# Tuning a minibinder against an archaeal thiamine-binding domain protein

The surface this binder covers is a patch of β-strands bordered by loops and a helix, with hydrophobic side chains, accessible backbone and a few charges. It belongs to a thiamine-binding protein domain-containing protein from Archaea. The structures and outcomes described here are computed predictions, plausible but never checked by measurement.

Target sequence: MVIVEFVIVPLGEKSLSRYVAEVVKLLERKGVKYQLTPMATIIEVPTVKEAFAIIEEAHELMFRLGAERVSTTVRIDDRRDKERHMEDKVKSVMAKVRGEDEGSRSGH

Starting minibinder, 89 residues: GREERIFDYFERFNLLFEQYAIAAEEGEDVSDPVADMRGVIDEYARESPVNAGRLQRILDTALSLPPDPASRERVYAAVQADFAAALNQ

Co-folded model of the target and the binder:
């Protein structure tokens, strides 16, 4: 599996929560396993090709919502030396800081 | 709840910081995103002076750094660390 962390920034917009909400709706309609953080959206997909297809669609959605300029940053972790899931990434970060499980932002 | 409010303020700040970073790297006027980040901090200070103080420190750091990708990554990491700290207080 491929873990992808992305930030989509509609430039010149003052209300950003609507854009994030619409991206979440898109991911839910497509049945994509995702989780939100304040800094990024994390998705789990089988391939890098599928990752870019989802990101392209989310990026284009910003323009349909009225943005005139969009900047998207993507980080891809394609680990083939062992099986990894986005819960493992989020859990590792939280364990480092809190030492407990979280799951409140998992959006199956 | 408390965690949802923390998430909301940190998310609002980080998205505005991303707008700031892009404008700064391009040599564009940054006054709007800076003012918007200060507004989020001021709003949050009425609910949590401690967490607003965390965001203020990040903003001050961001404004002191050169406008490049390495500085952007440093600020991103600081937001992530302070979000985790805010959840633990």
């Amino acid at each position: 599996m491929v873990i992808v962390e992305f930030v989509i920034v509609p430039l010149g917009e003052k209300s950003l929560s609507r854009y994030v909400a619409e991206v979440v709706k898109l991911l839910e309609r497509k049945g994509v396993k995702y989780q939100l953080t304040p800094m990024a959206t994390i998705i789990e997909v089988p391939t890098v090709k599928e990752a870019f297809a989802i990101i392209e669609e989310a990026h284009e959605l910003m323009f349909r919502l009225g943005a005139e300029r969009v900047s998207t940053t993507v980080r891809i972790d394609d680990r083939r030396d062992k099986e990894r899931h986005m819960e493992d990434k989020v859990k590792s970060v939280m364990a480092k800081v809190r030492g407990e499980d979280e799951g409140s932002r998992s959006g199956h | 709840g408390r965690e949802e409010r923390i998430f909301d303020y940190f998310e609002r700040f980080n998205l505005l910081f991303e707008q700031y970073a892009i404008a700064a790297e391009e040599g564009e006027d940054v006054s709007d995103p800076v003012a918007d980040m200060r507004g989020v901090i001021d709003e949050y200070a009425r609910e949590s002076p401690v967490n607003a103080g965390r965001l203020q420190r990040i903003l001050d750091t961001a404004l002191s750094l050169p406008p490049d990708p390495a500085s952007r990554e440093r600020v991103y990491a600081a937001v992530q660390a302070d979000f985790a700290a805010a959840l633990n207080q």

The binder's first helix runs across the site, from target Pro38 and Met39 to target Leu11 and Leu16. Its fourth helix also meets Pro38 and Met39 and reaches toward the target's C-terminal end. Each variant is built on, and compared with, the best design so far, called the template.

## Asp36Glu and Asn88Trp

Together, Asp36Glu in helix 2 and Asn88Trp in helix 4 are computed to be unfavorable. In the template, binder Asp36 only grazes target Lys14, while Asn88 hydrogen-bonds to the backbone of target Val97 and rests against Arg98. Tryptophan may be a poor substitute for that small amide, but the variant has no reliable modelled pose, and neither mutation can be blamed alone. Both are dropped.

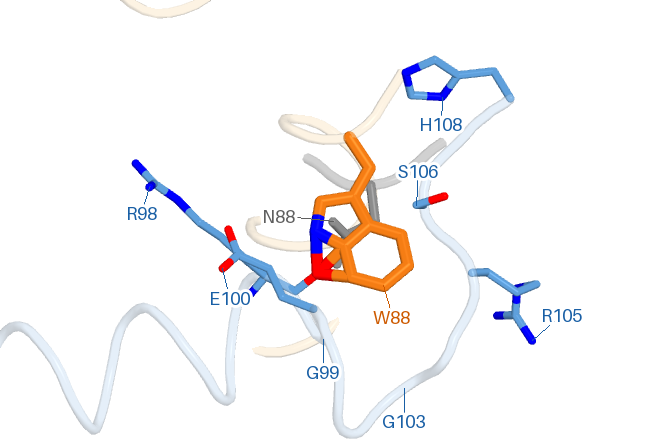
Asn88Trp near target Arg98, Gly99 and Glu100, with the old side chain in gray, the new one in orange and target residues in blue. These views use one predicted model apiece and draw its polar contacts as dashes; some don't hold up in repeat predictions, and the text doesn't count them.

## Glu11Leu

Glu11Leu, in helix 1, is predicted to strengthen binding. The glutamate lies against target Pro38; leucine keeps that contact and also reaches target Val20. Binder Asn14 meanwhile gains a hydrogen bond to the Pro38 backbone. These nonpolar neighbors probably suit a hydrocarbon chain better than a carboxylate. This variant becomes the template.

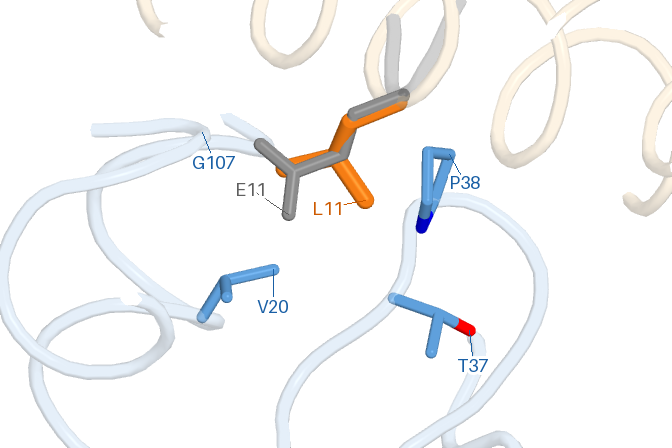
Glu11Leu beside target Val20, Thr37 and Pro38.

## Asn14Ile

One helical turn along, Asn14Ile is computed to be strongly unfavorable. Asparagine both touches target Pro38 and hydrogen-bonds to its backbone. Isoleucine's branched, nonpolar side chain cannot make that bond, a likely reason for the loss, although the variant's placement is too uncertain to inspect. Asn14 stays.

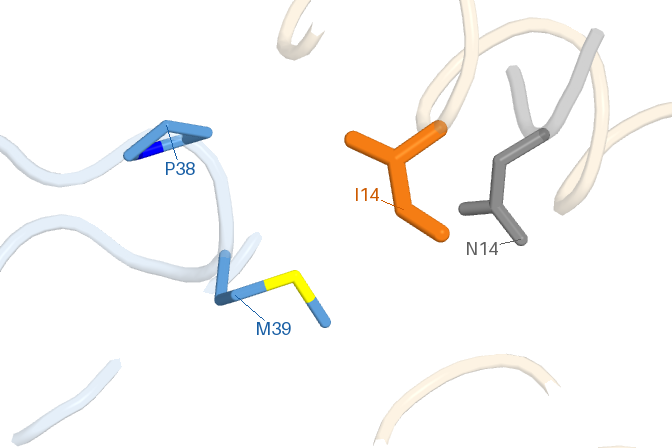
Asn14Ile with target Pro38 and Met39.

## Tyr76Arg

Predicted binding strengthens with Tyr76Arg in helix 4. Tyrosine hydrogen-bonds to target Glu5 and leans on Met39. Arginine keeps the methionine contact and forms a salt bridge with the glutamate. Charge pairing is a tempting explanation, but removing the rigid ring could also matter. Arg76 joins the template.

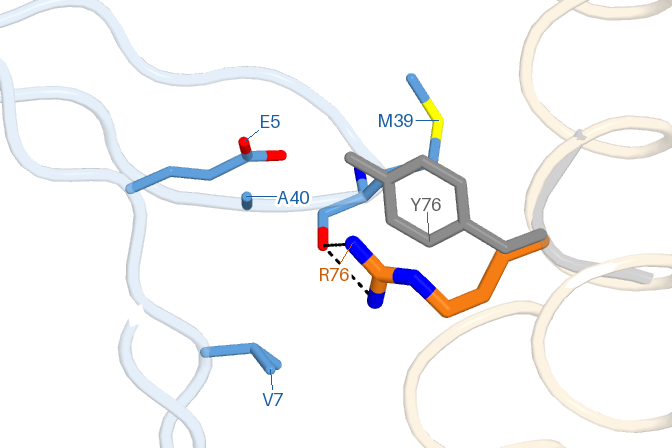
Tyr76Arg near target Glu5 and Met39, with the old binder overlaid on the new pose.

## Phe10Gln

The helix 1 mutation Phe10Gln is predicted to weaken binding. Both side chains touch target Pro38, so the contacts alone do not explain the difference. Aromatic faces stack well against proline rings, and a flexible, polar glutamine probably offers a poorer surface. The template keeps Phe10.

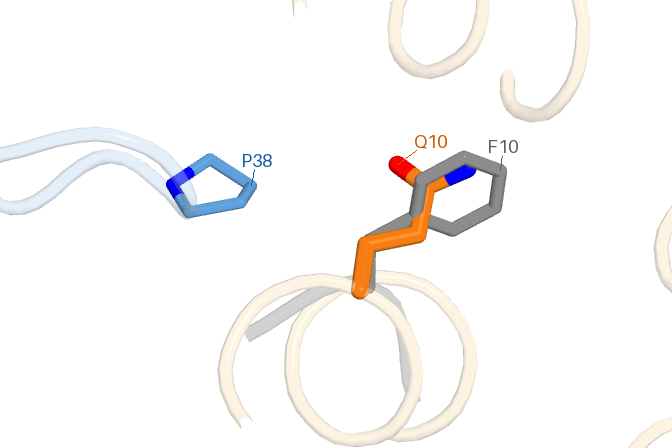
Phe10Gln next to target Pro38.

## Leu15Val

Leu15Val, midway along helix 1, is computed to be unfavorable. Valine still meets Leu16 on the target's helix, as leucine does. Being shorter, it may fill the space less snugly, and its β-branching is generally less suited to a helix. Binder Leu15 is retained.

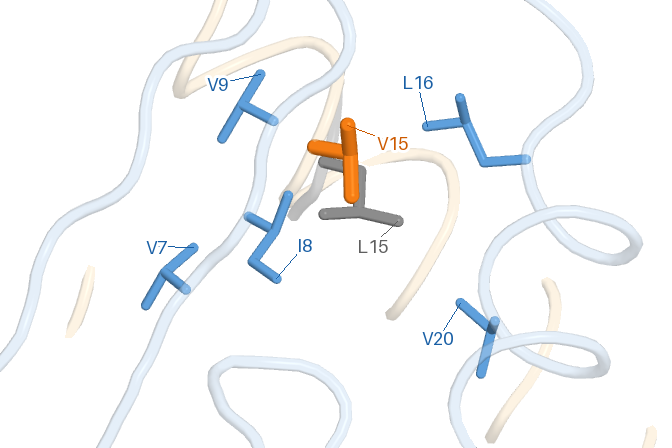
Leu15Val among target Val7, Val9, Leu16 and Val20.

## Phe83Val

With Phe83Val in helix 4, binding is predicted to weaken. Valine keeps the contact with target Pro38 and adds Val97, while binder Ala84 settles against target Val97 and Arg98.

Helix 1, however, loses ground: binder Phe7 leaves target Leu36, Phe10 leaves Pro38, and Asn14 loses its backbone hydrogen bond. The large ring may help seat both helices around the proline. The mutation is set aside.

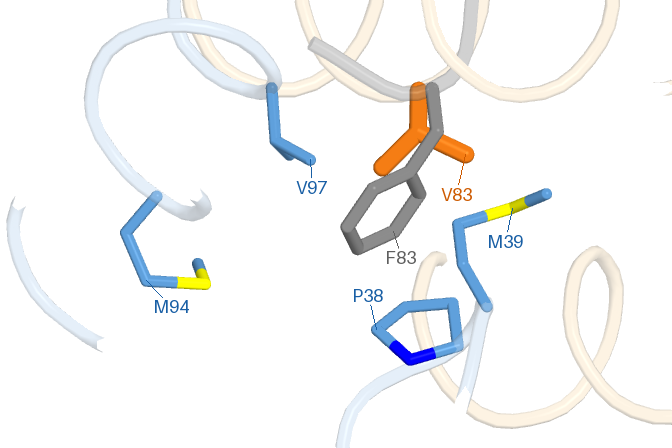
Phe83Val with target Pro38, Met39, Met94 and Val97.

## Gln80Ala and Phe83Tyr

Combining Gln80Ala and Phe83Tyr in helix 4 is computed to be favorable. The partners are unchanged, with binder position 80 on target Met39 and position 83 on target Pro38, so the contacts offer no clear reason. Alanine favors helices and tyrosine preserves an aromatic ring, but their contributions cannot be separated. Both are carried forward.

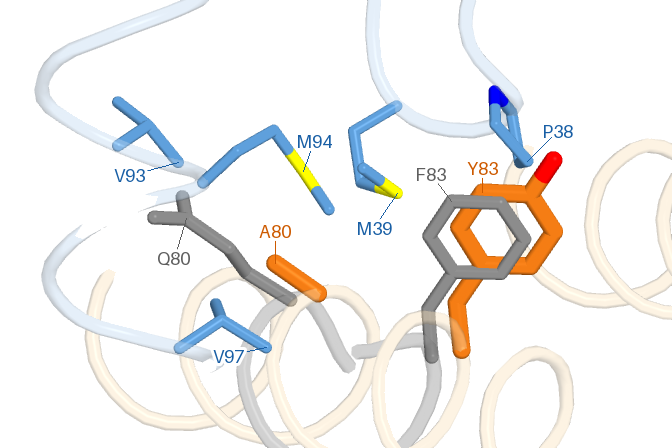
Gln80Ala and Phe83Tyr near target Pro38, Met39 and Val97.

## Leu15Asp and Asp36Glu

Leu15Asp in helix 1, paired with Asp36Glu in helix 2, is predicted to weaken binding. Binder Asp15 still touches target Leu16, but now puts a charge against a hydrophobic side chain. In the template, binder Asp36 forms a salt bridge with target Lys14, whereas Glu36 finds no lasting partner.

The interface also shifts. Binder Asn14 lets go of target Pro38, and binder Leu16 parts from target Leu16. New contacts, including a salt bridge from binder Glu73 to target Arg75, apparently do not compensate. Either mutation could be responsible, and neither is kept.

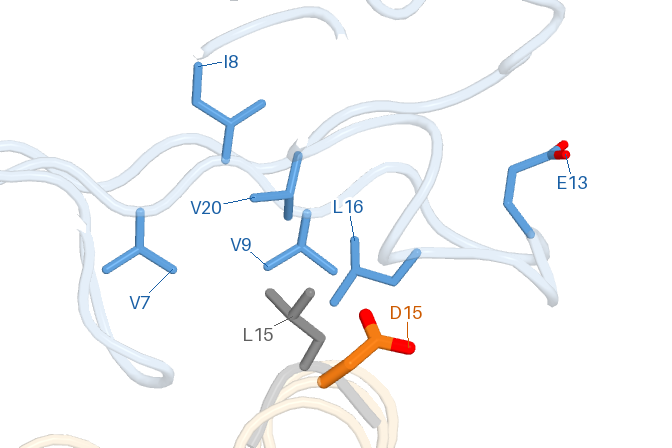
Leu15Asp among target Val9, Glu13, Leu16 and Val20.

## Gln19Asp

The computed effect of Gln19Asp, in helix 1, is unfavorable. Glutamine reaches into a target loop, hydrogen-bonding to the backbone of Pro10 and Glu13 while touching Leu11. Aspartate keeps the leucine contact but bonds to the backbone of target Gly12 instead. Shorter and lacking the amide's donor group, it seems a poorer match for this loop. Gln19 remains.

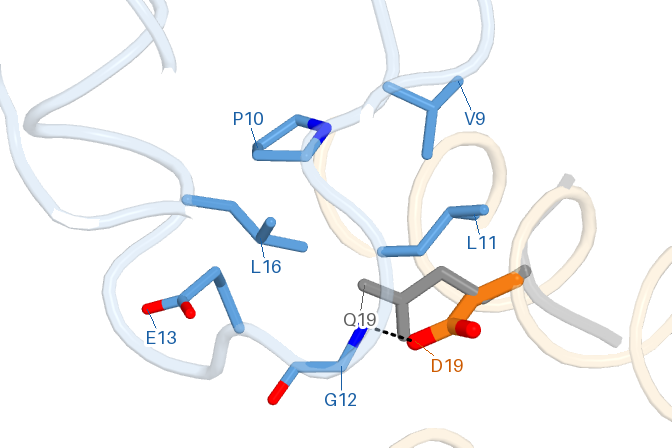
Gln19Asp beside target Pro10, Leu11, Gly12 and Glu13.

## Asn14Gly

Removing a helix 1 side chain through Asn14Gly is predicted to weaken binding. The hydrogen bond and packing at target Pro38 disappear, leaving only a faint touch on Met39. Binder Gln19 and Ile22 pick up contacts with target Leu16 and Val9, respectively, without making up the loss. Since both glycine and isoleucine fall short, the amide itself probably matters, and the template keeps it.

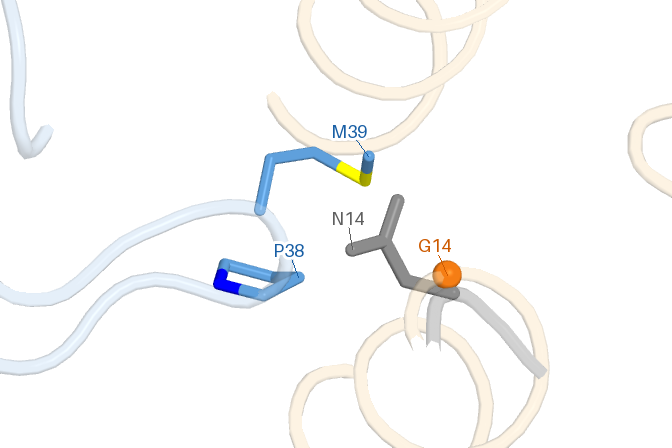
Asn14Gly with target Pro38 and Met39.

## Arg72Gln

Arg72Gln, in helix 4, is computed to be roughly neutral. Arginine only brushes target Thr73, and glutamine makes no persistent contact. Binder Arg76 also loses its salt bridge to target Glu5 and its contact with Met39, which suggests those interactions contribute little. The template is unchanged.

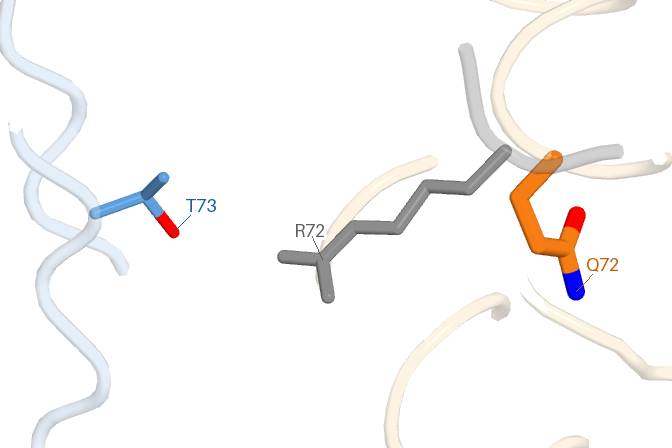
Arg72Gln near target Thr73.

## Arg76Gln

Predicted binding stays about the same with Arg76Gln. Glutamine gives up the salt bridge to target Glu5 and only skims Met39, and binder Asn14 loses its packing against target Pro38. The earlier gain at position 76 may therefore owe more to removing tyrosine than to pairing charges. Arg76 stays in the template.

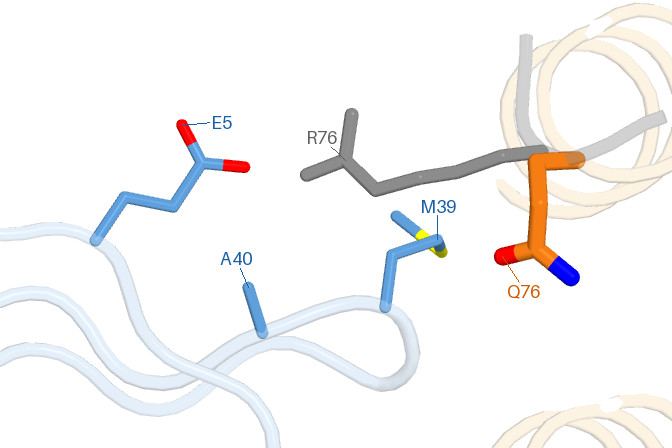
Arg76Gln with target Glu5, Met39 and Ala40.

## Leu11Lys

Back in helix 1, Leu11Lys is computed to be favorable. Lysine touches target Val20 and Pro38 just as leucine does, so the contacts do not account for the gain. Its hydrocarbon stem may supply the packing while its amino group stays in water. Both residues reach Val20, which the original glutamate does not. Lys11 is carried forward.

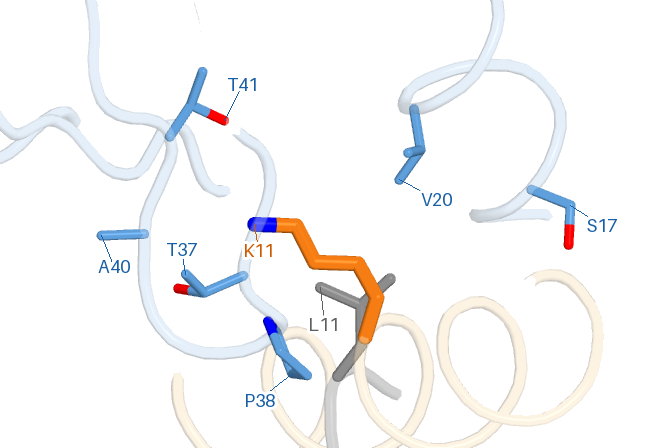
Leu11Lys among target Ser17, Val20, Thr37 and Pro38.

## Arg12Ile

At the next position, Arg12Ile leaves predicted binding essentially unchanged. Isoleucine sits against target Leu16 and Ser17, which arginine hardly reaches, but binder Asp8 loses its hydrogen bond to Ser17. The gain and loss may cancel. The template retains Arg12.

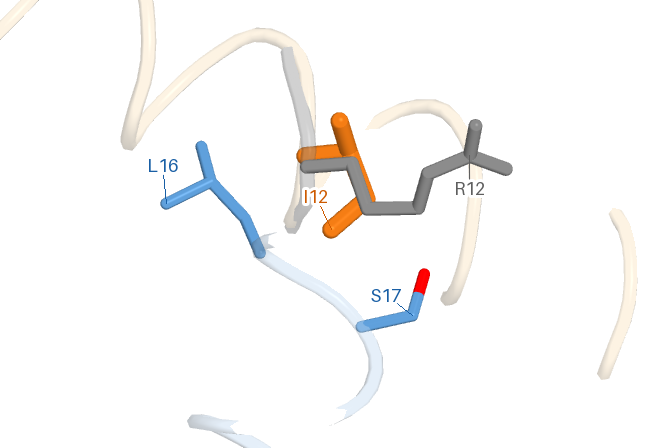
Arg12Ile beside target Leu16 and Ser17.

## Ala23Leu

Ala23Leu, toward the end of helix 1, is predicted to strengthen binding. Alanine has no stable contact with the target, while leucine reaches target Leu11, joining binder Gln19 and Ile22 around it. Covering more of this hydrophobic loop residue is the likely benefit. Leu23 enters the template.

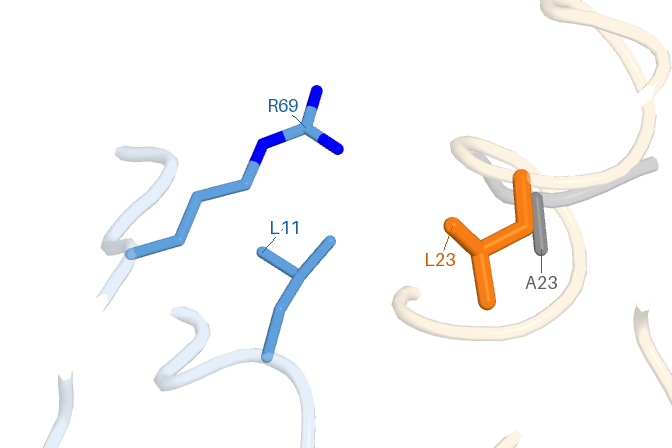
Ala23Leu near target Leu11 and Arg69.

## Glu11Lys, Ala23Leu, Tyr76Arg, Gln80Ala and Phe83Tyr together

The best design of the series carries these five mutations and is computed to be far more favorable than the start.

Its sequence: GREERIFDYFKRFNLLFEQYAILAEEGEDVSDPVADMRGVIDEYARESPVNAGRLQRILDTALSLPPDPASRERVRAAVAADYAAALNQ

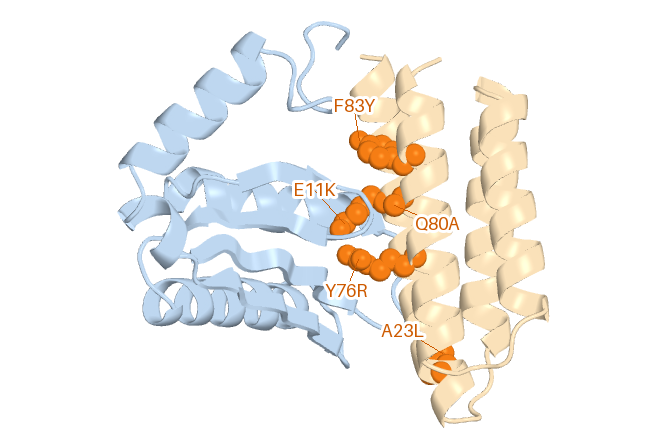
The whole final complex, with the target in pale blue, the binder in pale orange and side chains that differ from the start as orange spheres.

## What this target wants from a binder

The predictions favor a binder that surrounds target Pro38 with aromatic rings, here Phe7, Phe10 and Tyr83, and hydrogen-bonds to its backbone through Asn14. Binder position 11 does best with a side chain that spans target Val20 and Pro38, with lysine ahead of leucine and leucine ahead of glutamate. Target Met39 is covered by binder Arg76, Val79 and Ala80. Glutamine serves about as well at position 76, so a salt bridge there appears optional.

Across the rest of the site, the predictions favor binder Leu15 against target Leu16, the long amide of Gln19 on the backbone of target Pro10 and Glu13, and hydrophobic Ile22 and Leu23 over target Leu11. Binder Glu26 pairs with target Arg69, though no variant tests it, and the mutations at binder positions 12 and 72 make little difference.

The changes to avoid, by these predictions, are trading the rings at binder positions 10 and 83 for smaller side chains, shortening Leu15, and replacing the amides of Asn14 and Gln19 that hold the target's backbone.